# A helical minibinder against a response regulatory domain

The target was a response regulatory domain-containing protein from the Patescibacteria group, and the sequence used may be just one domain of it. The site lay along its N-terminal helix, which carries several hydrophobic side chains, and the neighbouring chain ends.

Target: MSLSKFIKHFRKILVVEDDAVLRSALADKFREKGYVVLEASAAQGVLTIVASEKPNALVLDLILPMEDGISLLEELRNSGYTMPVVILSNLLGSEDLRADATRLDSEFYNKSSTSLDEVVSAIEKRL

Starting binder, 63 residues: MSEEDRRLRRQVREIVREQRRRLRHGSPAARASIRAIIRDFLEDVKDDPELADVYRLVAALLA

Every structure and outcome here came from computational prediction, and binding was never measured. Each variant was built on the incumbent, the best design up to that point, and compared with it.

## Helix 1 and the target's N-terminal helix

The first variant combined I15L and I38Y. Binder Ile15 had rested against the target's Ile7 and Phe10, while Ile38 only grazed Phe10. The pair was predicted to diminish binding. No reliable pose emerged, so whether the reshaped side chain at 15 or the bulky ring at 38 was responsible stayed open.

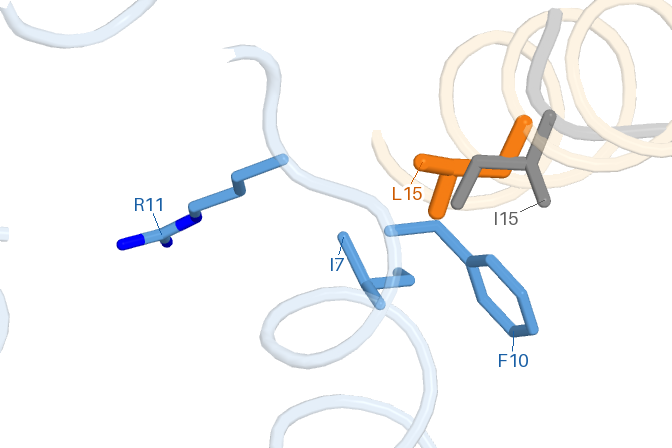
I15L laid onto the earlier pose beside target Ile7, Phe10 and Arg11, with the old side chain gray, the new one orange and target residues blue. Each close-up shows one of several predicted models, with close polar atoms joined by dashes; the text counts only contacts that most of the models share.

Next came L8Q and D40E. Leu8 had packed against target Leu3 and Ile7, and Asp40 had brushed target Met1. This variant was predicted to boost binding and became the incumbent. In a shifted pose, Gln8 kept leucine's contacts and added a hydrogen bond to target Ser4. The longer Glu40 lay against Met1, binder Ile37 also reached Met1, and binder Phe41 gained target Ser2. Both new side chains offer a nonpolar stem with a polar tip, which plausibly suits the edge of a hydrophobic patch, though neither edit was tested alone.

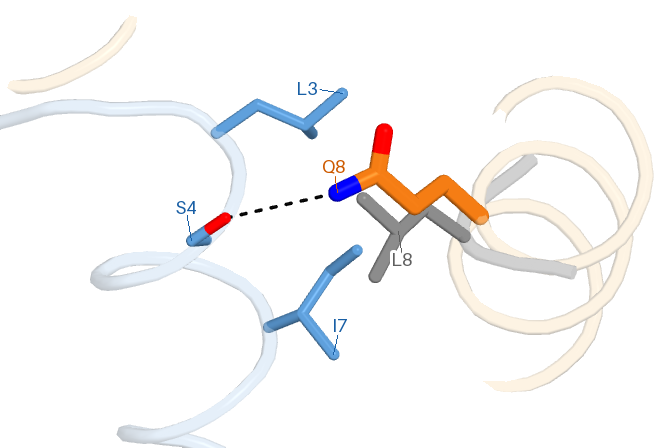
L8Q with target Leu3, Ser4 and Ile7, the old binder laid onto the new pose.

D5E, Q19L and A29G followed. Asp5 had no steady partner, Gln19 lay on target Phe10, and Ala29 skimmed target Thr82. Predicted binding was essentially unchanged, so the edits were dropped. Leu19 kept the Phe10 contact and the Gly29 backbone hydrogen-bonded to Thr82. Gains elsewhere, including binder Val12 on target Leu3, may have been offset as binder Ile15 lost Phe10 and Phe41 lost Ser2.

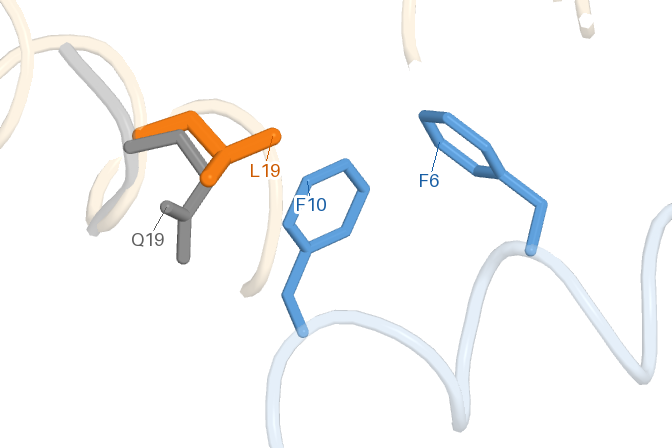
Q19L with target Phe6 and Phe10, the old binder laid onto the new pose.

V12Y, Q19R and V45L replaced residues that had met target Ile7, Phe10 and, faintly, Met1, respectively. Together they were predicted to diminish binding greatly, and the binder could not be placed with confidence. Tyrosine may have crowded Ile7, or arginine may have brought charge to a nonpolar surface, but the causes could not be separated.

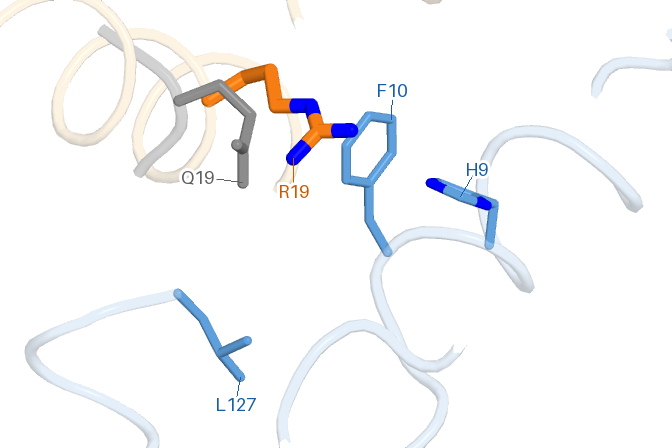
Q19R laid onto the earlier pose, with target His9, Phe10 and Leu127.

E14D and R21H altered two polar positions. Glu14 had lightly touched target Arg11, and Arg21 had hydrogen-bonded to the backbone of target Lys125 and Leu127. The prediction showed no real change in binding, and the incumbent stayed. Neither shorter replacement held a steady contact, suggesting that those hydrogen bonds had contributed little.

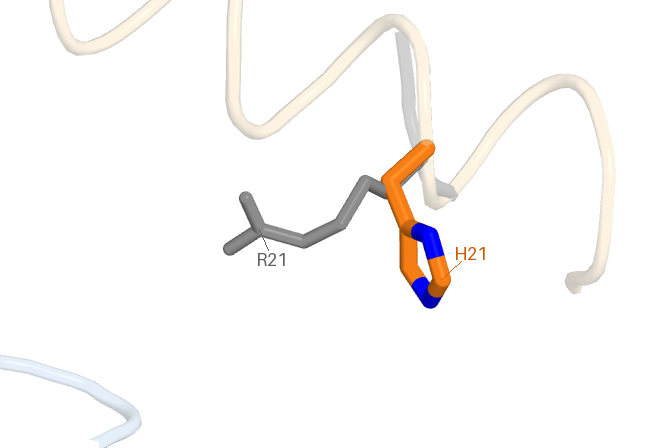
R21H, the old binder laid onto the new pose, with no target residue near enough to draw.

Another variant paired R9M with I15M. Arg9 had only grazed target Leu3, whereas the incumbent's Ile15 sat against target Phe6, Ile7 and Phe10. The edits were predicted to diminish binding sharply, leaving no trustworthy pose. Methionine is hydrophobic but flexible and unbranched, so it may have filled isoleucine's place poorly; the loss of Arg9 could also have mattered.

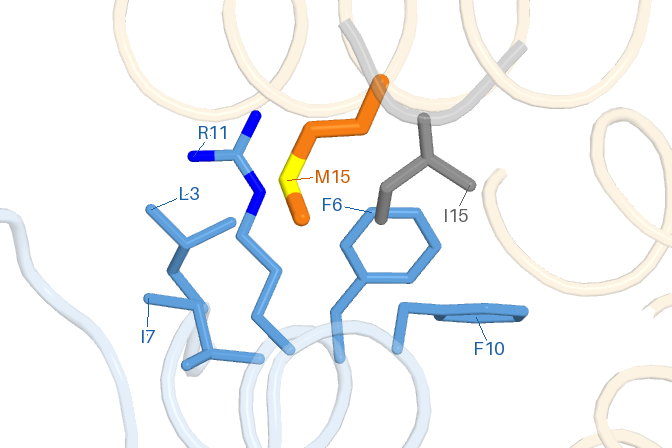
I15M among target Leu3, Phe6, Ile7, Phe10 and Arg11.

## The rim and the face of helix 2

E18Y, A29Q and S33N were tried together. Glu18 had leaned on target Leu127, Ala29 had skimmed Thr82, and Ser33 lacked a steady partner. Binding was predicted to stay about level, and none was kept. Tyr18 still met Leu127, Gln29 just reached target Gly80 and Thr82, and Asn33 remained free. These rim positions apparently had room for larger side chains without profiting from them.

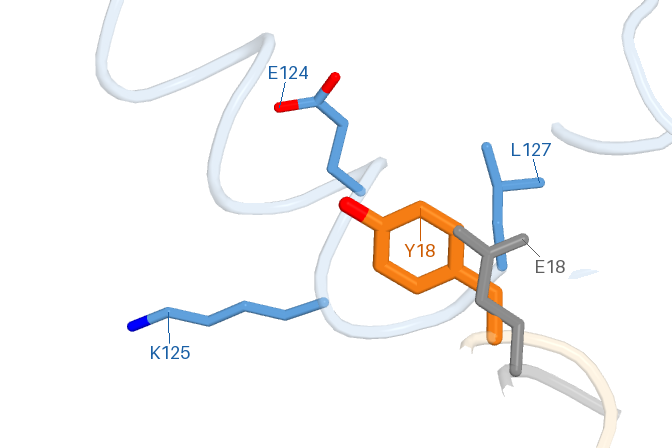
E18Y beside target Glu124, Lys125 and Leu127.

R22M came with F41Y. Arg22 had loosely touched the target around Thr82 to Pro84 and at its C-terminus, while Phe41 had nestled against target Met1, Ser2, Leu3 and Phe6. This combination was predicted to diminish binding, and its placement was uncertain. Tyrosine's hydroxyl could be costly to bury in that largely nonpolar spot, although R22M may have contributed.

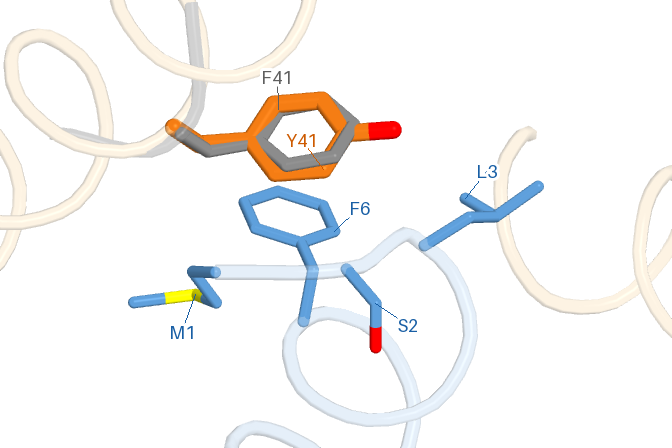
F41Y laid onto the earlier pose, with target Met1, Ser2, Leu3 and Phe6.

A30I, V45S and L51F changed residues in marginal contact with target Thr82, Met1 and Leu3, respectively. They made little difference to predicted binding and were set aside. Phe51, in a binder loop, packed against Leu3, Ser45 still grazed Met1, and Ile30 had no steady contact. Extra hydrophobic contact at the margin evidently did not guarantee a gain.

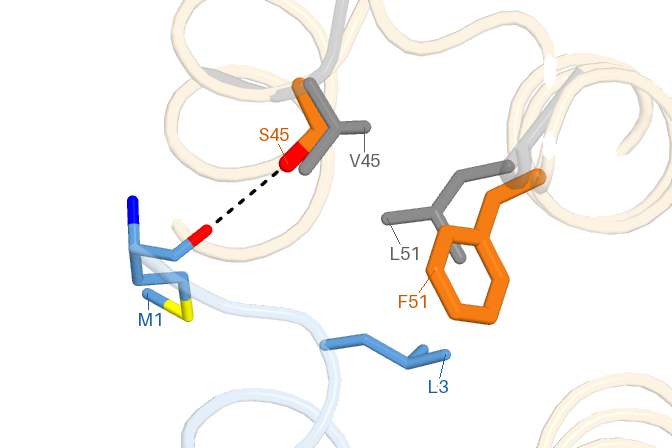
L51F and V45S with target Met1 and Leu3, the old binder laid onto the new pose.

## Around the target's Phe6 and Phe10

I15L returned, now with F41W. Ile15 had contacted target Phe6, Ile7 and Phe10, and Phe41 had met Phe6 along with the target's N-terminal residues. The variant was predicted to diminish binding and gave no dependable pose. Both edits preserved hydrophobicity, suggesting that shape mattered too: leucine branches farther from the backbone, and tryptophan has a larger ring system.

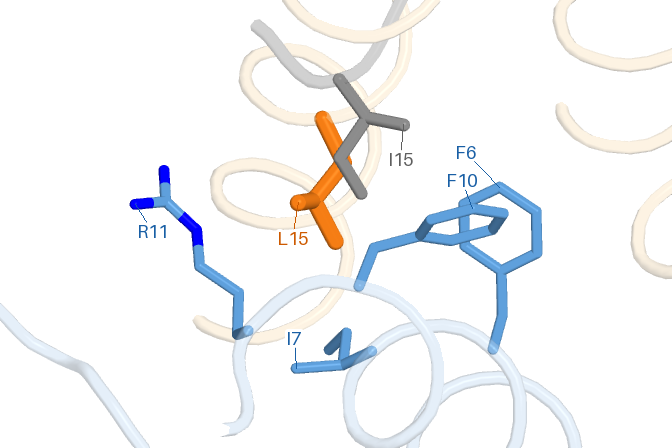
I15L with target Phe6, Ile7, Phe10 and Arg11.

F41E, L51M and V58I came next. Phe41 had covered target Met1, Ser2, Leu3 and Phe6, Leu51 had brushed Leu3, and Val58 in helix 3 had rested on Phe6. These too were predicted to diminish binding, with no well-defined complex. Trading an aromatic ring for a carboxylate seemed the likeliest cause, since burying a charge is expensive, but it was not isolated.

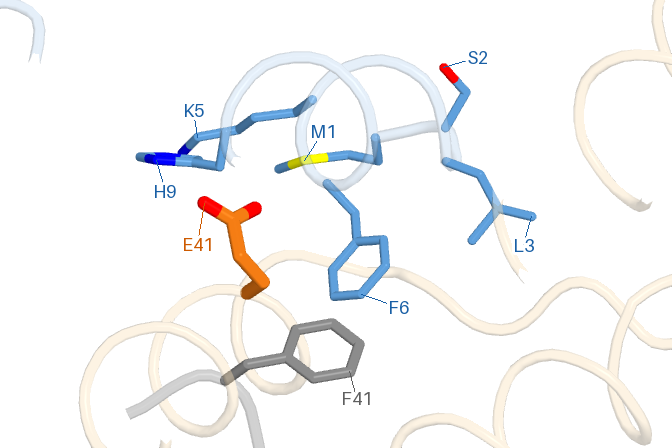
F41E with target Met1, Ser2, Leu3, Lys5, Phe6 and His9.

I15F and I37W put aromatic rings in place of isoleucines. Both old residues had contacted target Phe6 and Phe10, with Ile15 also on Ile7 and Ile37 on Met1 and His9. The pair was predicted to diminish binding severely, and no convincing pose remained. The target's own rings may have left too little space for more.

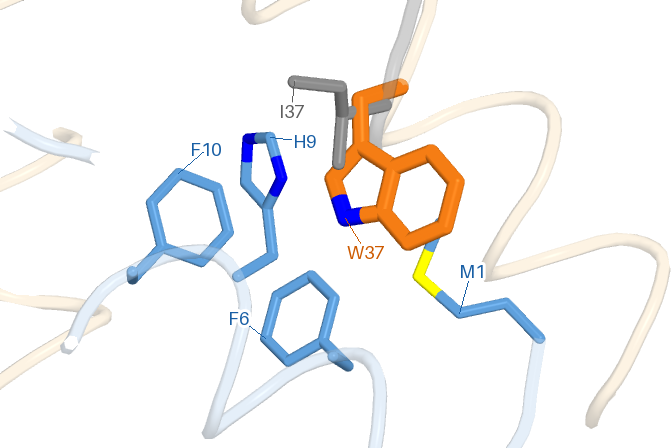
I37W laid onto the earlier pose, with target Met1, Phe6, His9 and Phe10.

I15Y and E18D then replaced the isoleucine on target Phe6, Ile7 and Phe10 and the glutamate on Leu127. Again the edits were predicted to diminish binding by a wide margin, and the pose was unresolved. Every variant lacking Ile15 had fared worse, pointing to a close fit there, although each also carried another edit.

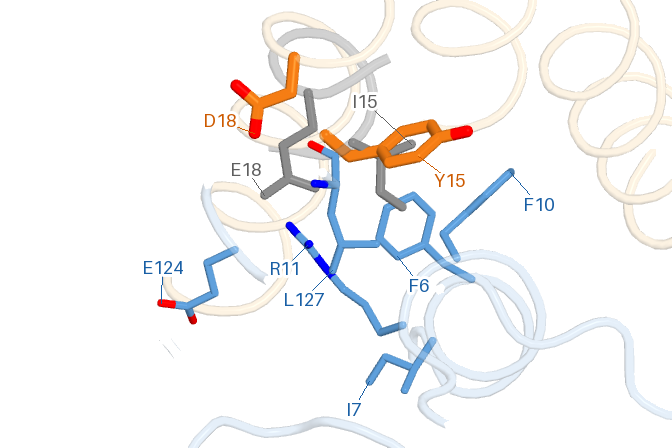
I15Y and E18D with target Phe6, Ile7, Phe10, Arg11, Glu124 and Leu127.

## The periphery of the interface

E18K and S33T changed the glutamate beside target Leu127 and a serine with no steady contact. Predicted binding held roughly constant, and the incumbent remained. Lys18 approached the like-charged target Lys12, while Thr33 packed against target Glu32. The effects may have cancelled, or both positions may have been too exposed to matter much.

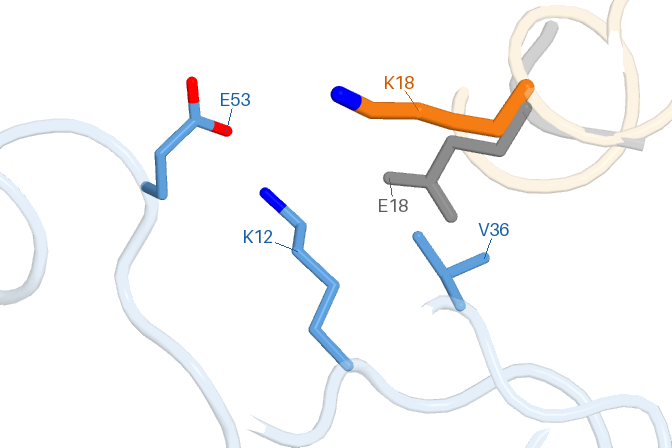
E18K with target Lys12, Val36 and Glu53, the old binder laid onto the new pose.

D5E, S33E and E43D involved only residues without steady target contacts. The trio was predicted to boost binding greatly, and all were carried forward. The new residues had no steady partners either, so contacts did not explain the gain. Added negative charge might have complemented the target's basic N-terminal region, or glutamate might have stabilized the helices, but both ideas were conjecture.

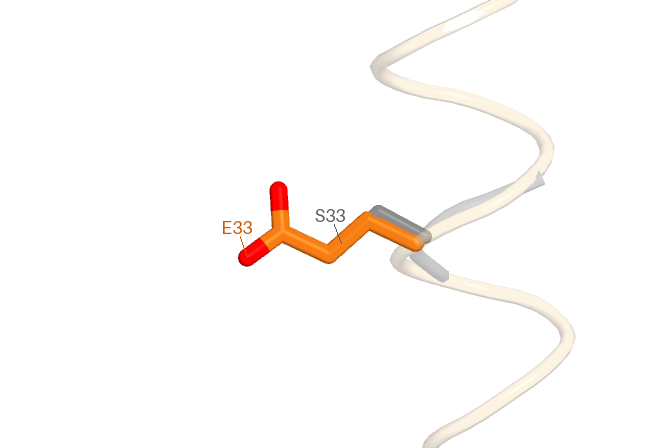
S33E, the old binder laid onto the new pose, with no target residue near enough to draw.

Q19L, R21E and A60P were built on that incumbent, in which Gln19 lay on target Phe10 and neither Arg21 nor Ala60 steadily touched the target. They were predicted to boost binding and were kept. Leu19 packed on Phe10, while Glu21 and Pro60 made no steady contact. Leucine suits an aromatic neighbour, but Q19L had earlier appeared in a neutral variant, so it could not take the credit alone. R21E again made the binder more negative.

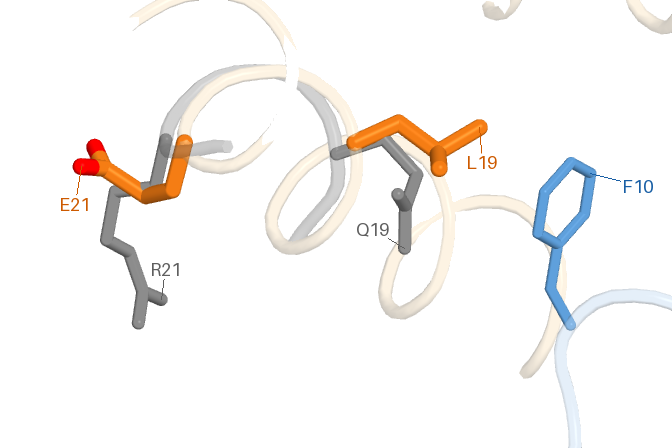
Q19L and R21E with target Phe10.

## The interface as a whole

That last variant was the best overall, with a confident pose and far stronger predicted binding than the start. It carried D5E, L8Q, Q19L, R21E, S33E, D40E, E43D and A60P.

Final binder: MSEEERRQRRQVREIVRELRERLRHGSPAARAEIRAIIREFLDDVKDDPELADVYRLVAPLLA

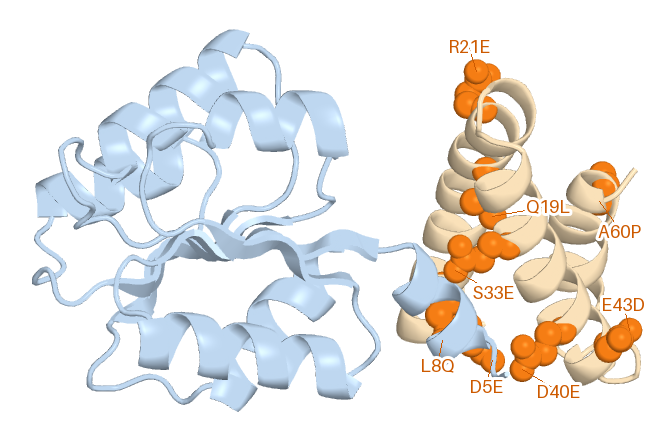
The final complex, with the target pale blue, the binder pale orange and side chains differing from the start as orange spheres.

The predictions favored a closely fitting hydrophobic cover for the target's Leu3, Phe6, Ile7 and Phe10. On the binder, that meant isoleucine at 15 and 37, phenylalanine at 41 and valine at 12 and 58, supported by Leu19, Leu51 and Val54.

Around this core, they favored polar side chains with some reach: Gln8 and Gln11 along target Ile7, Glu40 against Met1, and Asp44 hydrogen-bonded to the Met1 backbone. In the final model, binder Glu14 and Glu18 formed salt bridges with target Arg11, although both positions had tolerated substitution earlier. Extra surface acidity accompanied the later gains, for uncertain reasons.

The changes to avoid were bulkier, reshaped or charged residues in the core, especially at binder positions 15 and 41. Because edits always came in groups, this advice rested on recurring patterns in the predictions.